Client: The residue that stands out on this target is a glutamate midway along a helix lined with other glutamates. The protein is a Roadblock/LAMTOR2 domain-containing protein from unclassified Candidatus Methanoperedenaceae, possibly just one domain of it.

Target sequence: MSTVTLKEKLENILNGLRASNRIEMAAIISRDGLIIATDSSQDHRKVKIRTFAALTATLNLSAETTIKRLSEKAPQSIIVETPERYLIIRRASSDTFVVTLTTAKEELNEVLQEVKEAAEEVKELI

Starting nanobody: QVQLVESGGGLVQAEGSLRLSCLVSGDVSNIYGIGWYRQAPGKQREFVARIRQNGFIFYADSVRGRFTISKDNSKKTLYLQMGSLQPEDTAVYYCRLESNDIYWGQGTQVTVSS

The predicted pose of the binder on its target:
């Protein structure tokens, strides 16, 4: 029987997302913008992803505030489209989110399904 | 070299059943998931079902309750049991393996007549 740590389980979920080469970055962050896990890529991404995690947490808070004025429920996903990329923030639980950055414009629906699956896996582990 | 070979497709009447198989051969490391996709004429390829490495199983809403995904690790084979088939299930069905790279099979045709 394998003794796989929680951190390793979370990293494997994120590595699976990145296997398609359509996702440039994948992380699990807390509501407060702290990194819970990242894909197993190189250290220089850790520096960038810390800043990114904090900024996406701010974005998520702003979206929640806006949506609560309309429907009283937090959003399940936030999708930001730029000319070359999509930022996808998917709620895993009340306190955790899966965040991805992808260039897969033509396969966006497939990426969204994979991110949703990852969020459900994260919810069951944390 | 990794290869995926689908089989089990064919022509079936509405409300019928089929079982698809996908044989995985070759050296595969770091398997994150394996699943089924389908593509109907004139449409984009769409997700059908997937088994993740940790055992979680996911289905598209359109097939939930009618299709069952399973695998037999000793035979290196993925299965899709399709029940209550409808004409809109007509498509080429593809096996997809998620590892360090993404691998696709050649596809098997499923045709559901009314």
């Amino acid at each position: 029987m394998s003794t796989v740590t929680l951190k390793e389980k979370l990293e494997n979920i994120l590595n699976g997302l990145r296997a398609s080469n359509r996702i440039e970055m994948a992380a699990i962050i807390s509501r407060d913008g702290l990194i819970i896990a990242t894909d197993s890529s190189q250290d220089h991404r850790k520096v960038k992803i810390r800043t990114f995690a904090a900024l996406t947490a701010t974005l998520n808070l702003s979206a929640e505030t806006t949506i609560k004025r309309l429907s009283e429920k937090a959003p399940q996903s936030i999708i930001v489209e730029t000319p070359e990329r999509y930022l996808i923030i998917r709620r895993a639980s009340s306190d955790t989110f899966v965040v991805t950055l992808t260039t897969a414009k033509e396969e966006l629906n497939e990426v969204l399904q994979e991110v949703k699956e990852a969020a459900e896996e994260v919810k069951e582990l944390i | 070299q990794v290869q995926l070979v689908e089989s089990g497709g064919g022509l079936v009447q509405a409300e019928g059943s089929l079982r698809l198989s996908c044989l995985v051969s070759g050296d595969v490391s770091n398997i994150y998931g394996i699943g089924w996709y389908r593509q109907a004429p004139g449409k984009q390829r769409e997700f059908v079902a997937r088994i993740r490495q940790n055992g979680f199983i996911f289905y598209a809403d359109s097939v939930r309750g009618r299709f069952t995904i399973s695998k037999d690790n000793s035979k290196k084979t993925l299965y899709l049991q399709m029940g209550s088939l409808q004409p809109e299930d007509t498509a080429v069905y593809y096996c997809r393996l998620e590892s360090n790279d993404i691998y696709w099979g050649q596809g098997t045709q499923v045709t559901v007549s009314s």

How do they fit together?

Consultant: All structures and mutation effects here are inferred from computer predictions, not measured. With each chain numbered sequentially, that residue is the target's Glu117, and its helix runs past Glu110, Glu114, Glu120, Glu121 and Glu124. The nanobody meets it with CDR2, Arg96 of CDR3, and framework residues Tyr37 and Phe47. CDR1 and CDR3 also reach a neighboring target helix and loop, from Asn15 to Ser20. Each variant is compared with the template, the best design so far.

Client: What does Arg50→Phe/Arg52→Tyr/Asn54→Tyr do in CDR2?

Consultant: Predicted binding is much weaker, with no reliable pose. In the template, Arg50 forms a salt bridge with the target's Glu117, while Arg52 pairs with Glu121 and Asn54 hydrogen-bonds to it. Neutral rings probably cannot replace that charge pairing.

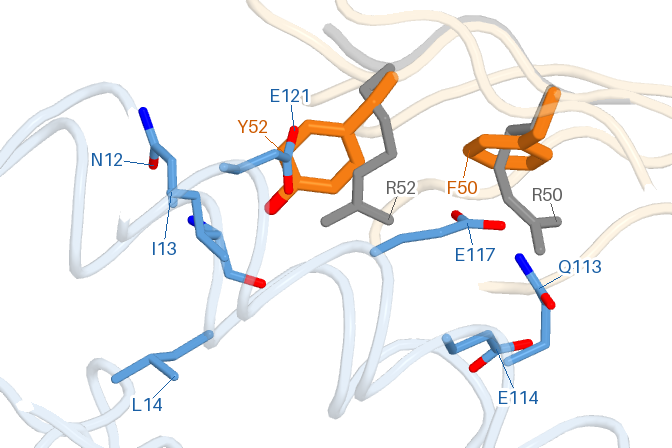
Arg50→Phe/Arg52→Tyr overlaid on the template pose near Glu117 and Glu121, with old side chains gray, new ones orange and target residues blue. Each close-up shows one of several predicted models, with close polar atoms joined by dashes; some don't hold up in repeat predictions, and the text doesn't count them.

Client: And Tyr32→Thr/Arg50→Lys/Phe56→Ser?

Consultant: The predicted effect is negative. Lys50 keeps the bridge to the target's Glu117. But Tyr32 in CDR1 rests against Asn15, Gly16 and Ala19, and Phe56 in CDR2 against Glu121 and Glu124, whereas their small replacements only graze the target. Lost packing may outweigh new contacts elsewhere.

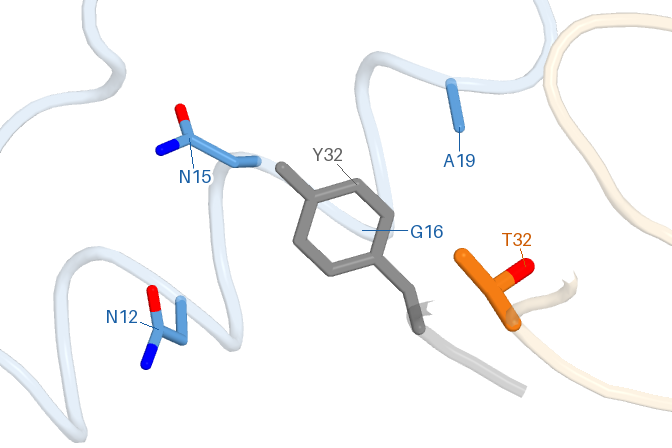
Tyr32→Thr beside the target's Asn15, Gly16 and Ala19.

Client: What about Arg52→Tyr/Phe56→Trp/Ile102→Val?

Consultant: It is predicted to bind far more weakly, and its placement is uncertain. Tyrosine cannot form Arg52's salt bridge to the target's Glu121. Position 56 also grows, and CDR3's Ile102, which lies on the target's Ala19 and Ser20, shrinks, so the blame cannot be divided.

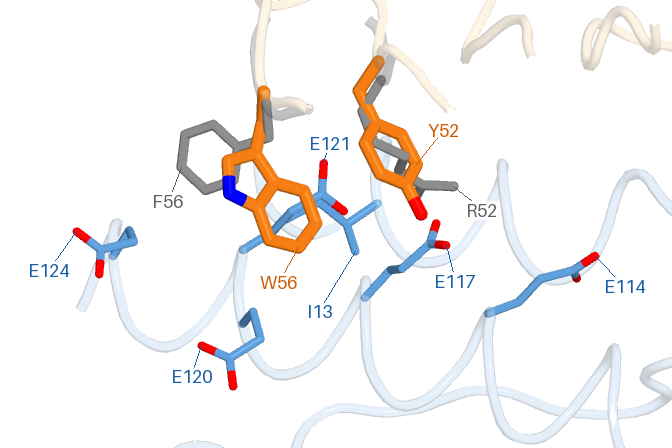
Arg52→Tyr/Phe56→Trp overlaid on the template pose near the target's Glu121 and Glu124.

Client: How does Phe56→Leu/Phe58→Tyr/Arg96→Lys fare?

Consultant: Predicted binding is much weaker, without a dependable pose. In the template, CDR2's Phe58 covers the target's Glu117, Glu120 and Glu121, and Arg96 pairs with Glu114. The substitutions are chemically mild, and the contacts don't explain so large a drop.

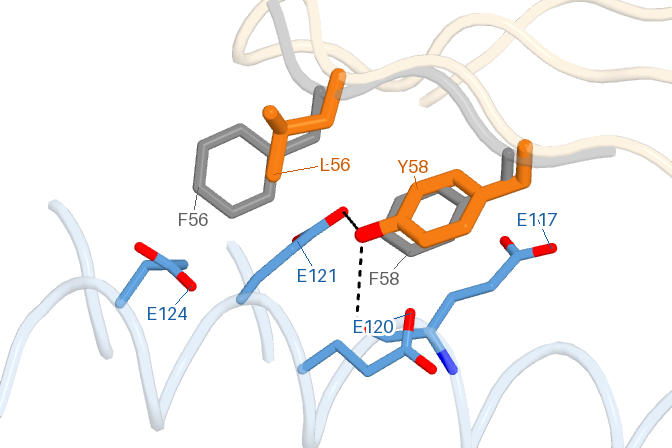
Phe56→Leu/Phe58→Tyr beside the target's Glu117, Glu120, Glu121 and Glu124.

Client: Suppose we take Phe58→Gly/Arg96→His/Ile102→Tyr.

Consultant: The predicted effect is strongly negative, and no clear arrangement emerges. Glycine removes the ring lying along the acidic helix, and mostly neutral histidine is a poor partner for the target's Glu114. Either could matter, as could extra bulk beside Ala19.

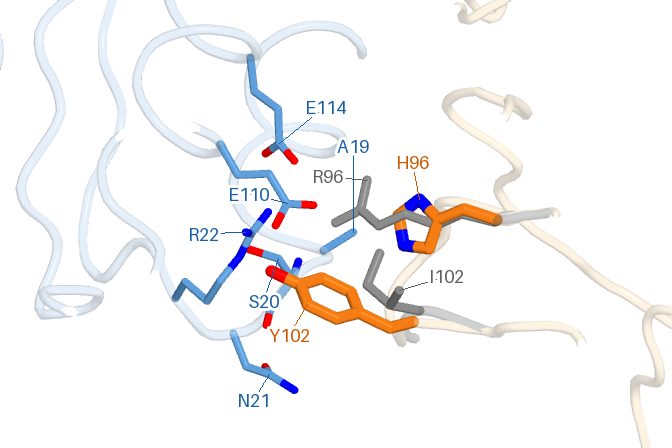
Arg96→His/Ile102→Tyr overlaid on the template pose near the target's Ala19, Ser20 and Glu114.

Client: Arg50→Lys/Arg52→Val/Asn100→Asp?

Consultant: Predicted binding is far weaker, with no trustworthy pose. Valine cannot pair with the target's Glu121 as Arg52 does. Asn100 in CDR3 only brushes Ala19, but aspartate there adds negative charge, which plausibly suits this acidic site poorly.

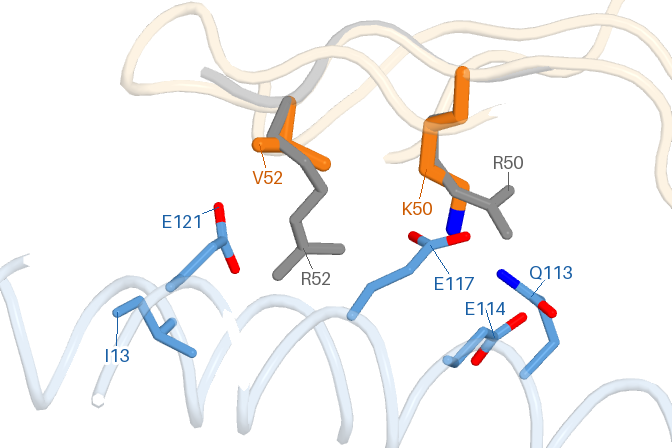
Arg50→Lys/Arg52→Val overlaid on the template pose near the target's Glu117 and Glu121.

Client: What happens with Asn54→Gln/Asn100→Lys/Ile102→Val?

Consultant: It is predicted to bind more tightly and becomes the template. Position 54 trades its hydrogen bond to the target's Glu121 for packing against Lys9. Lys100 still only brushes Ala19, and Val102 rests on Ser20 but no longer on Ala19. Arg52 now pairs with Glu117 as well as Glu121. The added positive charge may help, though no mutation can be credited alone.

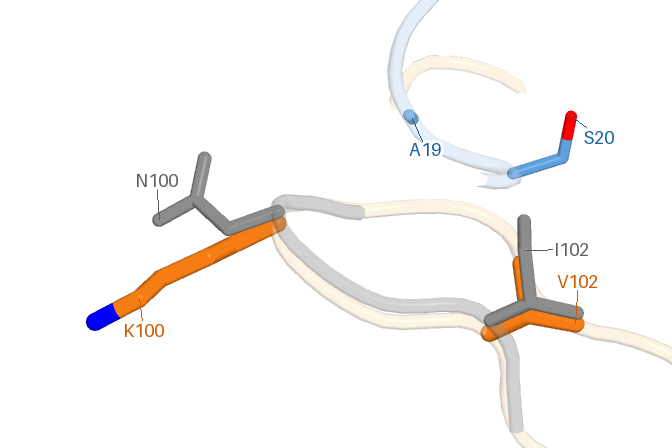
Asn100→Lys/Ile102→Val beside the target's Ala19 and Ser20.

Client: On that template, what about Arg50→Gln/Val102→His?

Consultant: The predicted effect is large and negative, leaving the pose unresolved. Glutamine lacks the charge for Arg50's bridge to the target's Glu117, and histidine is bulkier than the valine against Ser20. Both may contribute.

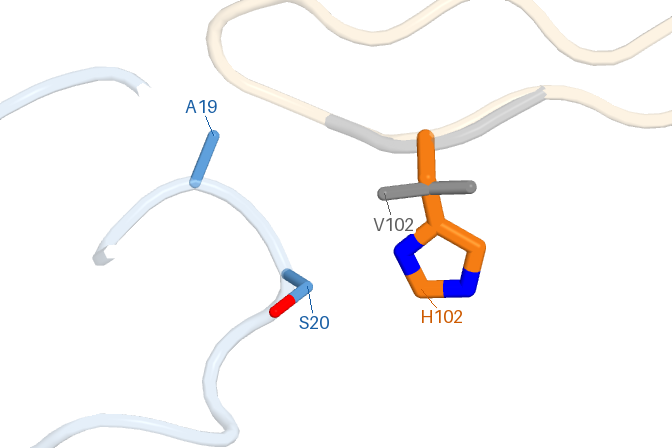
Val102→His overlaid on the template pose beside the target's Ala19 and Ser20.

Client: And Tyr32→Ile/Phe56→Trp?

Consultant: This variant is predicted to bind much more weakly, with no convincing placement. It alters the rings lying on the target's Asn15, Gly16 and Ala19 and on Glu121 and Glu124. Both replacements are hydrophobic, so shape may matter more than greasiness.

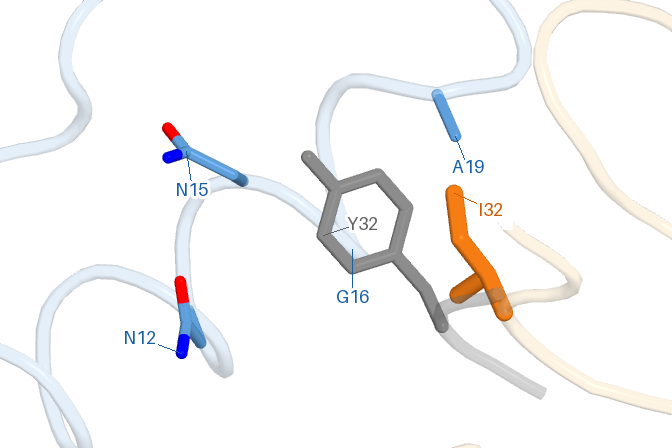
Tyr32→Ile beside the target's Asn15, Gly16 and Ala19.

Client: How about Arg52→Gln/Glu98→Asp?

Consultant: Predicted binding is far weaker, and the pose is uncertain. Neutral glutamine cannot reproduce Arg52's bridges to the target's Glu117 and Glu121. Glu98 in CDR3 rests on Ala19, close to the like-charged Glu114, and aspartate keeps that negative charge.

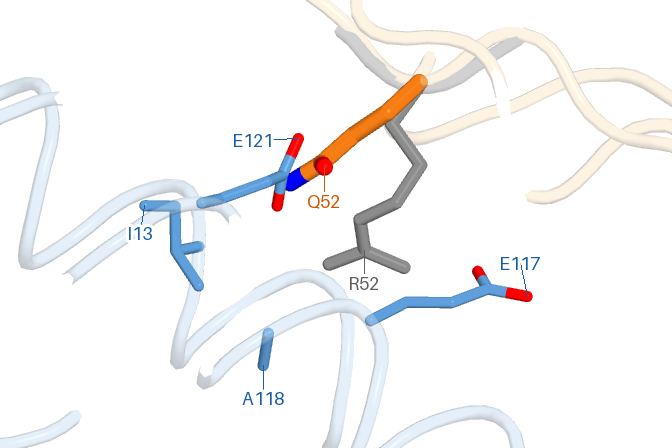
Arg52→Gln overlaid on the template pose near the target's Glu117 and Glu121.

Client: What does Tyr32→Arg/Arg50→Asn give?

Consultant: A negative predicted effect. Arg32 still lies on the target's Gly16 and Ala19 but loses Asn15. Asn50 holds Glu117 by a hydrogen bond instead of a salt bridge, and Arg52's bridge to it also goes. That lost charge pairing may outweigh the new framework contacts.

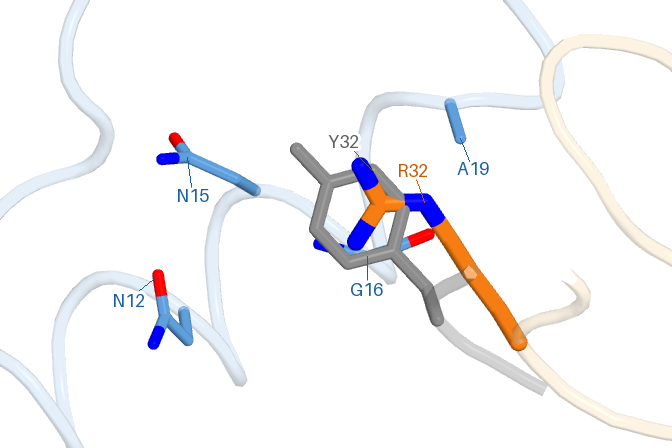
Tyr32→Arg beside the target's Asn15, Gly16 and Ala19.

Client: Phe56→Ile/Lys100→Glu?

Consultant: It is predicted to bind more weakly. Ile56 still covers the target's Glu121 and Glu124, and Glu100 grazes Ala19 as lysine does. Nearby packing shifts, with Phe58 leaving Glu121 and Gln54 moving onto it from Lys9. That, or the extra negative charge, could be responsible.

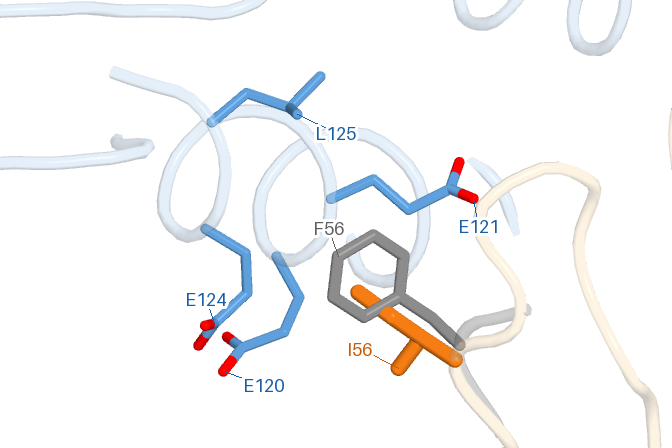
Phe56→Ile beside the target's Glu121 and Glu124.

Client: What about Arg52→Tyr/Arg96→His/Glu98→Ser?

Consultant: The predicted effect is strongly negative, with no reliable pose. Serine removes the acid near the target's Glu114, but any relief is probably swamped by losing the arginines that pair with Glu114, Glu117 and Glu121.

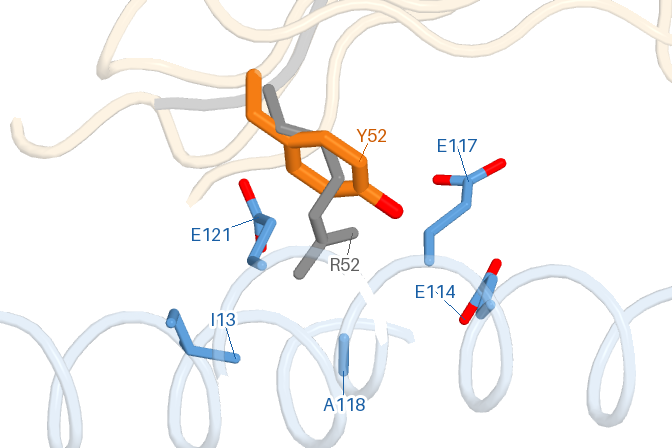
Arg52→Tyr overlaid on the template pose near the target's Glu114, Glu117 and Glu121.

Client: And Tyr32→Ser/Arg52→Val?

Consultant: Predicted binding is much weaker, and the nanobody has no clear placement. Serine offers little to cover the target's Gly16 and Ala19, and valine has no charge for Glu117 and Glu121, so the hold on both helices probably suffers.

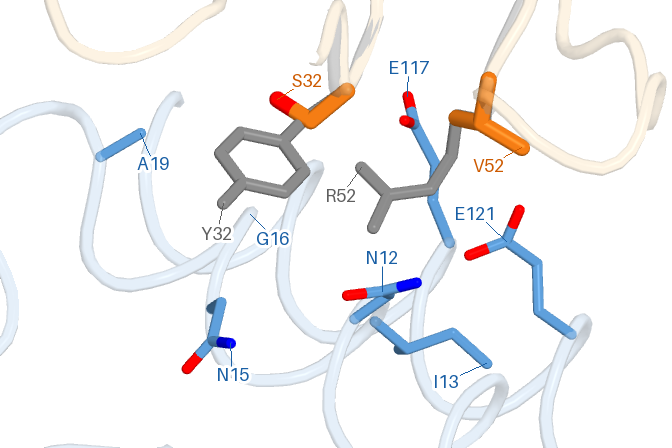
Tyr32→Ser/Arg52→Val overlaid on the template pose near the target's Gly16, Ala19, Glu117 and Glu121.

Client: How does Arg52→Tyr/Phe58→Leu do?

Consultant: It is predicted to bind far more weakly, without a dependable pose. In the template, both residues lie against the target's Glu117 and Glu121, so this patch loses a positive charge and a flat ring at once.

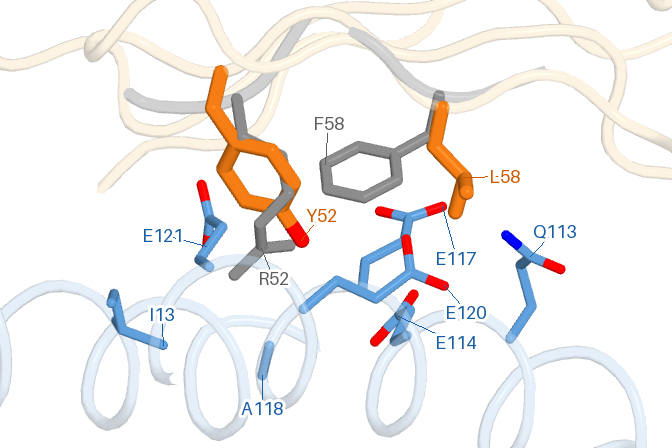
Arg52→Tyr/Phe58→Leu overlaid on the template pose near the target's Glu117, Glu120 and Glu121.

Client: Suppose the change is Arg52→Glu/Phe58→Ser/Arg96→Lys.

Consultant: Predicted binding is much weaker, and the nanobody docks differently. Glu52 pairs with the target's Arg18, while Ser58 merely brushes His44, and Lys96 grazes Glu11 and Ser40. An acid at 52 would likely be repelled by the glutamates that arginine pairs with.

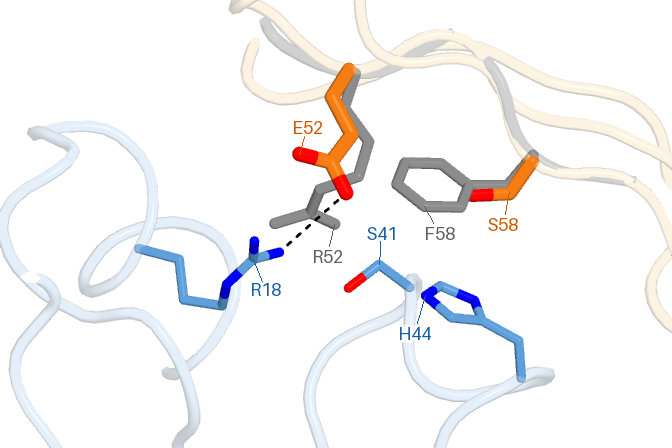
Arg52→Glu/Phe58→Ser near the target's Arg18, Ser41 and His44, with the template laid onto the variant's pose.

Client: What about Arg50→Lys/Ser99→Asp?

Consultant: The predicted effect is negative. Lys50 keeps the bridge to the target's Glu117, but Arg52 loses its hold on that residue. In CDR3, Asp99 only skims Ala19, as serine does. Either the rearrangement or the added acid may be the cost.

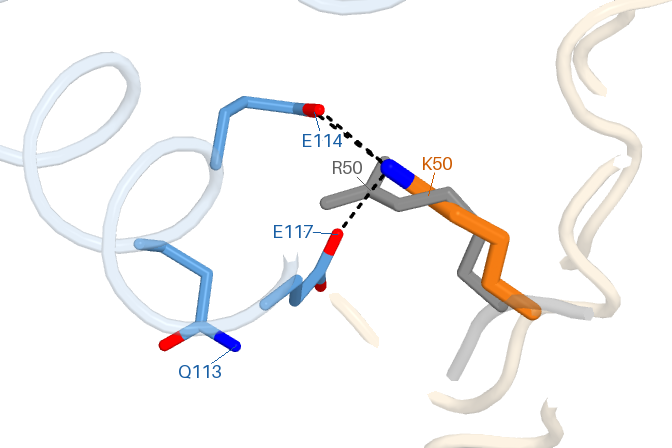
Arg50→Lys beside the target's Gln113, Glu114 and Glu117.

Client: And Arg52→Ser/Phe58→Tyr?

Consultant: This one is predicted to bind much more weakly. Both new residues hydrogen-bond to the target's Glu121, Tyr58 also bonds to the backbone of Glu117, and framework Arg45 gains salt bridges. These apparently cannot replace Arg52's charge pairing and Phe58's broader packing.

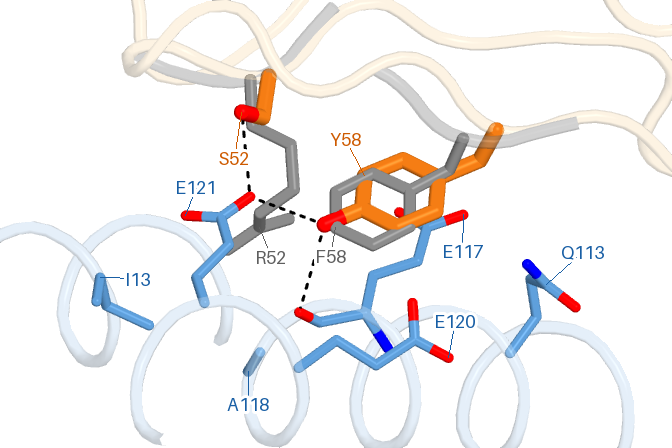
Arg52→Ser/Phe58→Tyr beside the target's Glu117, Glu120 and Glu121.

Client: What does Ser29→Leu/Glu98→Lys do?

Consultant: Predicted binding is much stronger, and this becomes the template. Where Glu98 faces the target's Glu114 with the same charge, Lys98 forms a salt bridge. It still rests on Ala19 and adds hydrogen bonds to the backbone of Gly16 and Ala19. Arg50 and Arg96 gain bridges to Glu110, though Val102 leaves Ser20. Position 29 in CDR1 makes no steady contact either way, so the charge reversal is the likelier cause, although it is not tested alone.

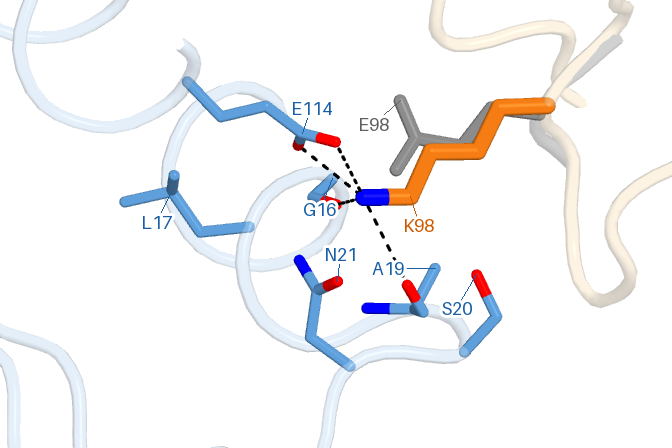
Glu98→Lys among the target's Gly16, Ala19 and Glu114.

Client: Which design is best overall?

Consultant: That one, carrying Ser29→Leu/Asn54→Gln/Glu98→Lys/Asn100→Lys/Ile102→Val. Its modelled interface is confident, and it is predicted to bind far more tightly than the starting nanobody.

Final sequence: QVQLVESGGGLVQAEGSLRLSCLVSGDVLNIYGIGWYRQAPGKQREFVARIRQQGFIFYADSVRGRFTISKDNSKKTLYLQMGSLQPEDTAVYYCRLKSKDVYWGQGTQVTVSS

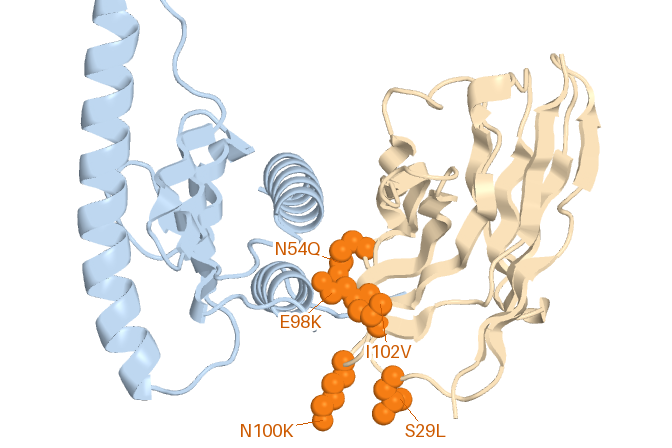
The whole final complex, with the target pale blue, the binder pale orange and side chains that differ from the start as orange spheres.

Client: So what does this target want from a binder?

Consultant: The predictions favor long, positive side chains along its acidic helix: the binder's Arg50 for Glu110 and Glu117, Arg52 for Glu117 and Glu121, and Arg96 for Glu110 and Glu114. They also favor lysine at 98, which pairs with Glu114 while reaching the neighboring helix's backbone.

Around these charges they favor keeping the binder's rings: Tyr32 over the target's Gly16 and Ala19, and Phe56 and Phe58 along Glu117 to Glu124. Framework Tyr37 and Phe47 meet Glu110 and Gln113, but are never varied.

They argue against acids at binder positions 98 to 100, against shrinking or reshaping those rings, and especially against replacing Arg52, since every variant without it has much weaker predicted binding. Because mutations always come in groups, each of these preferences is an inference from the overall pattern.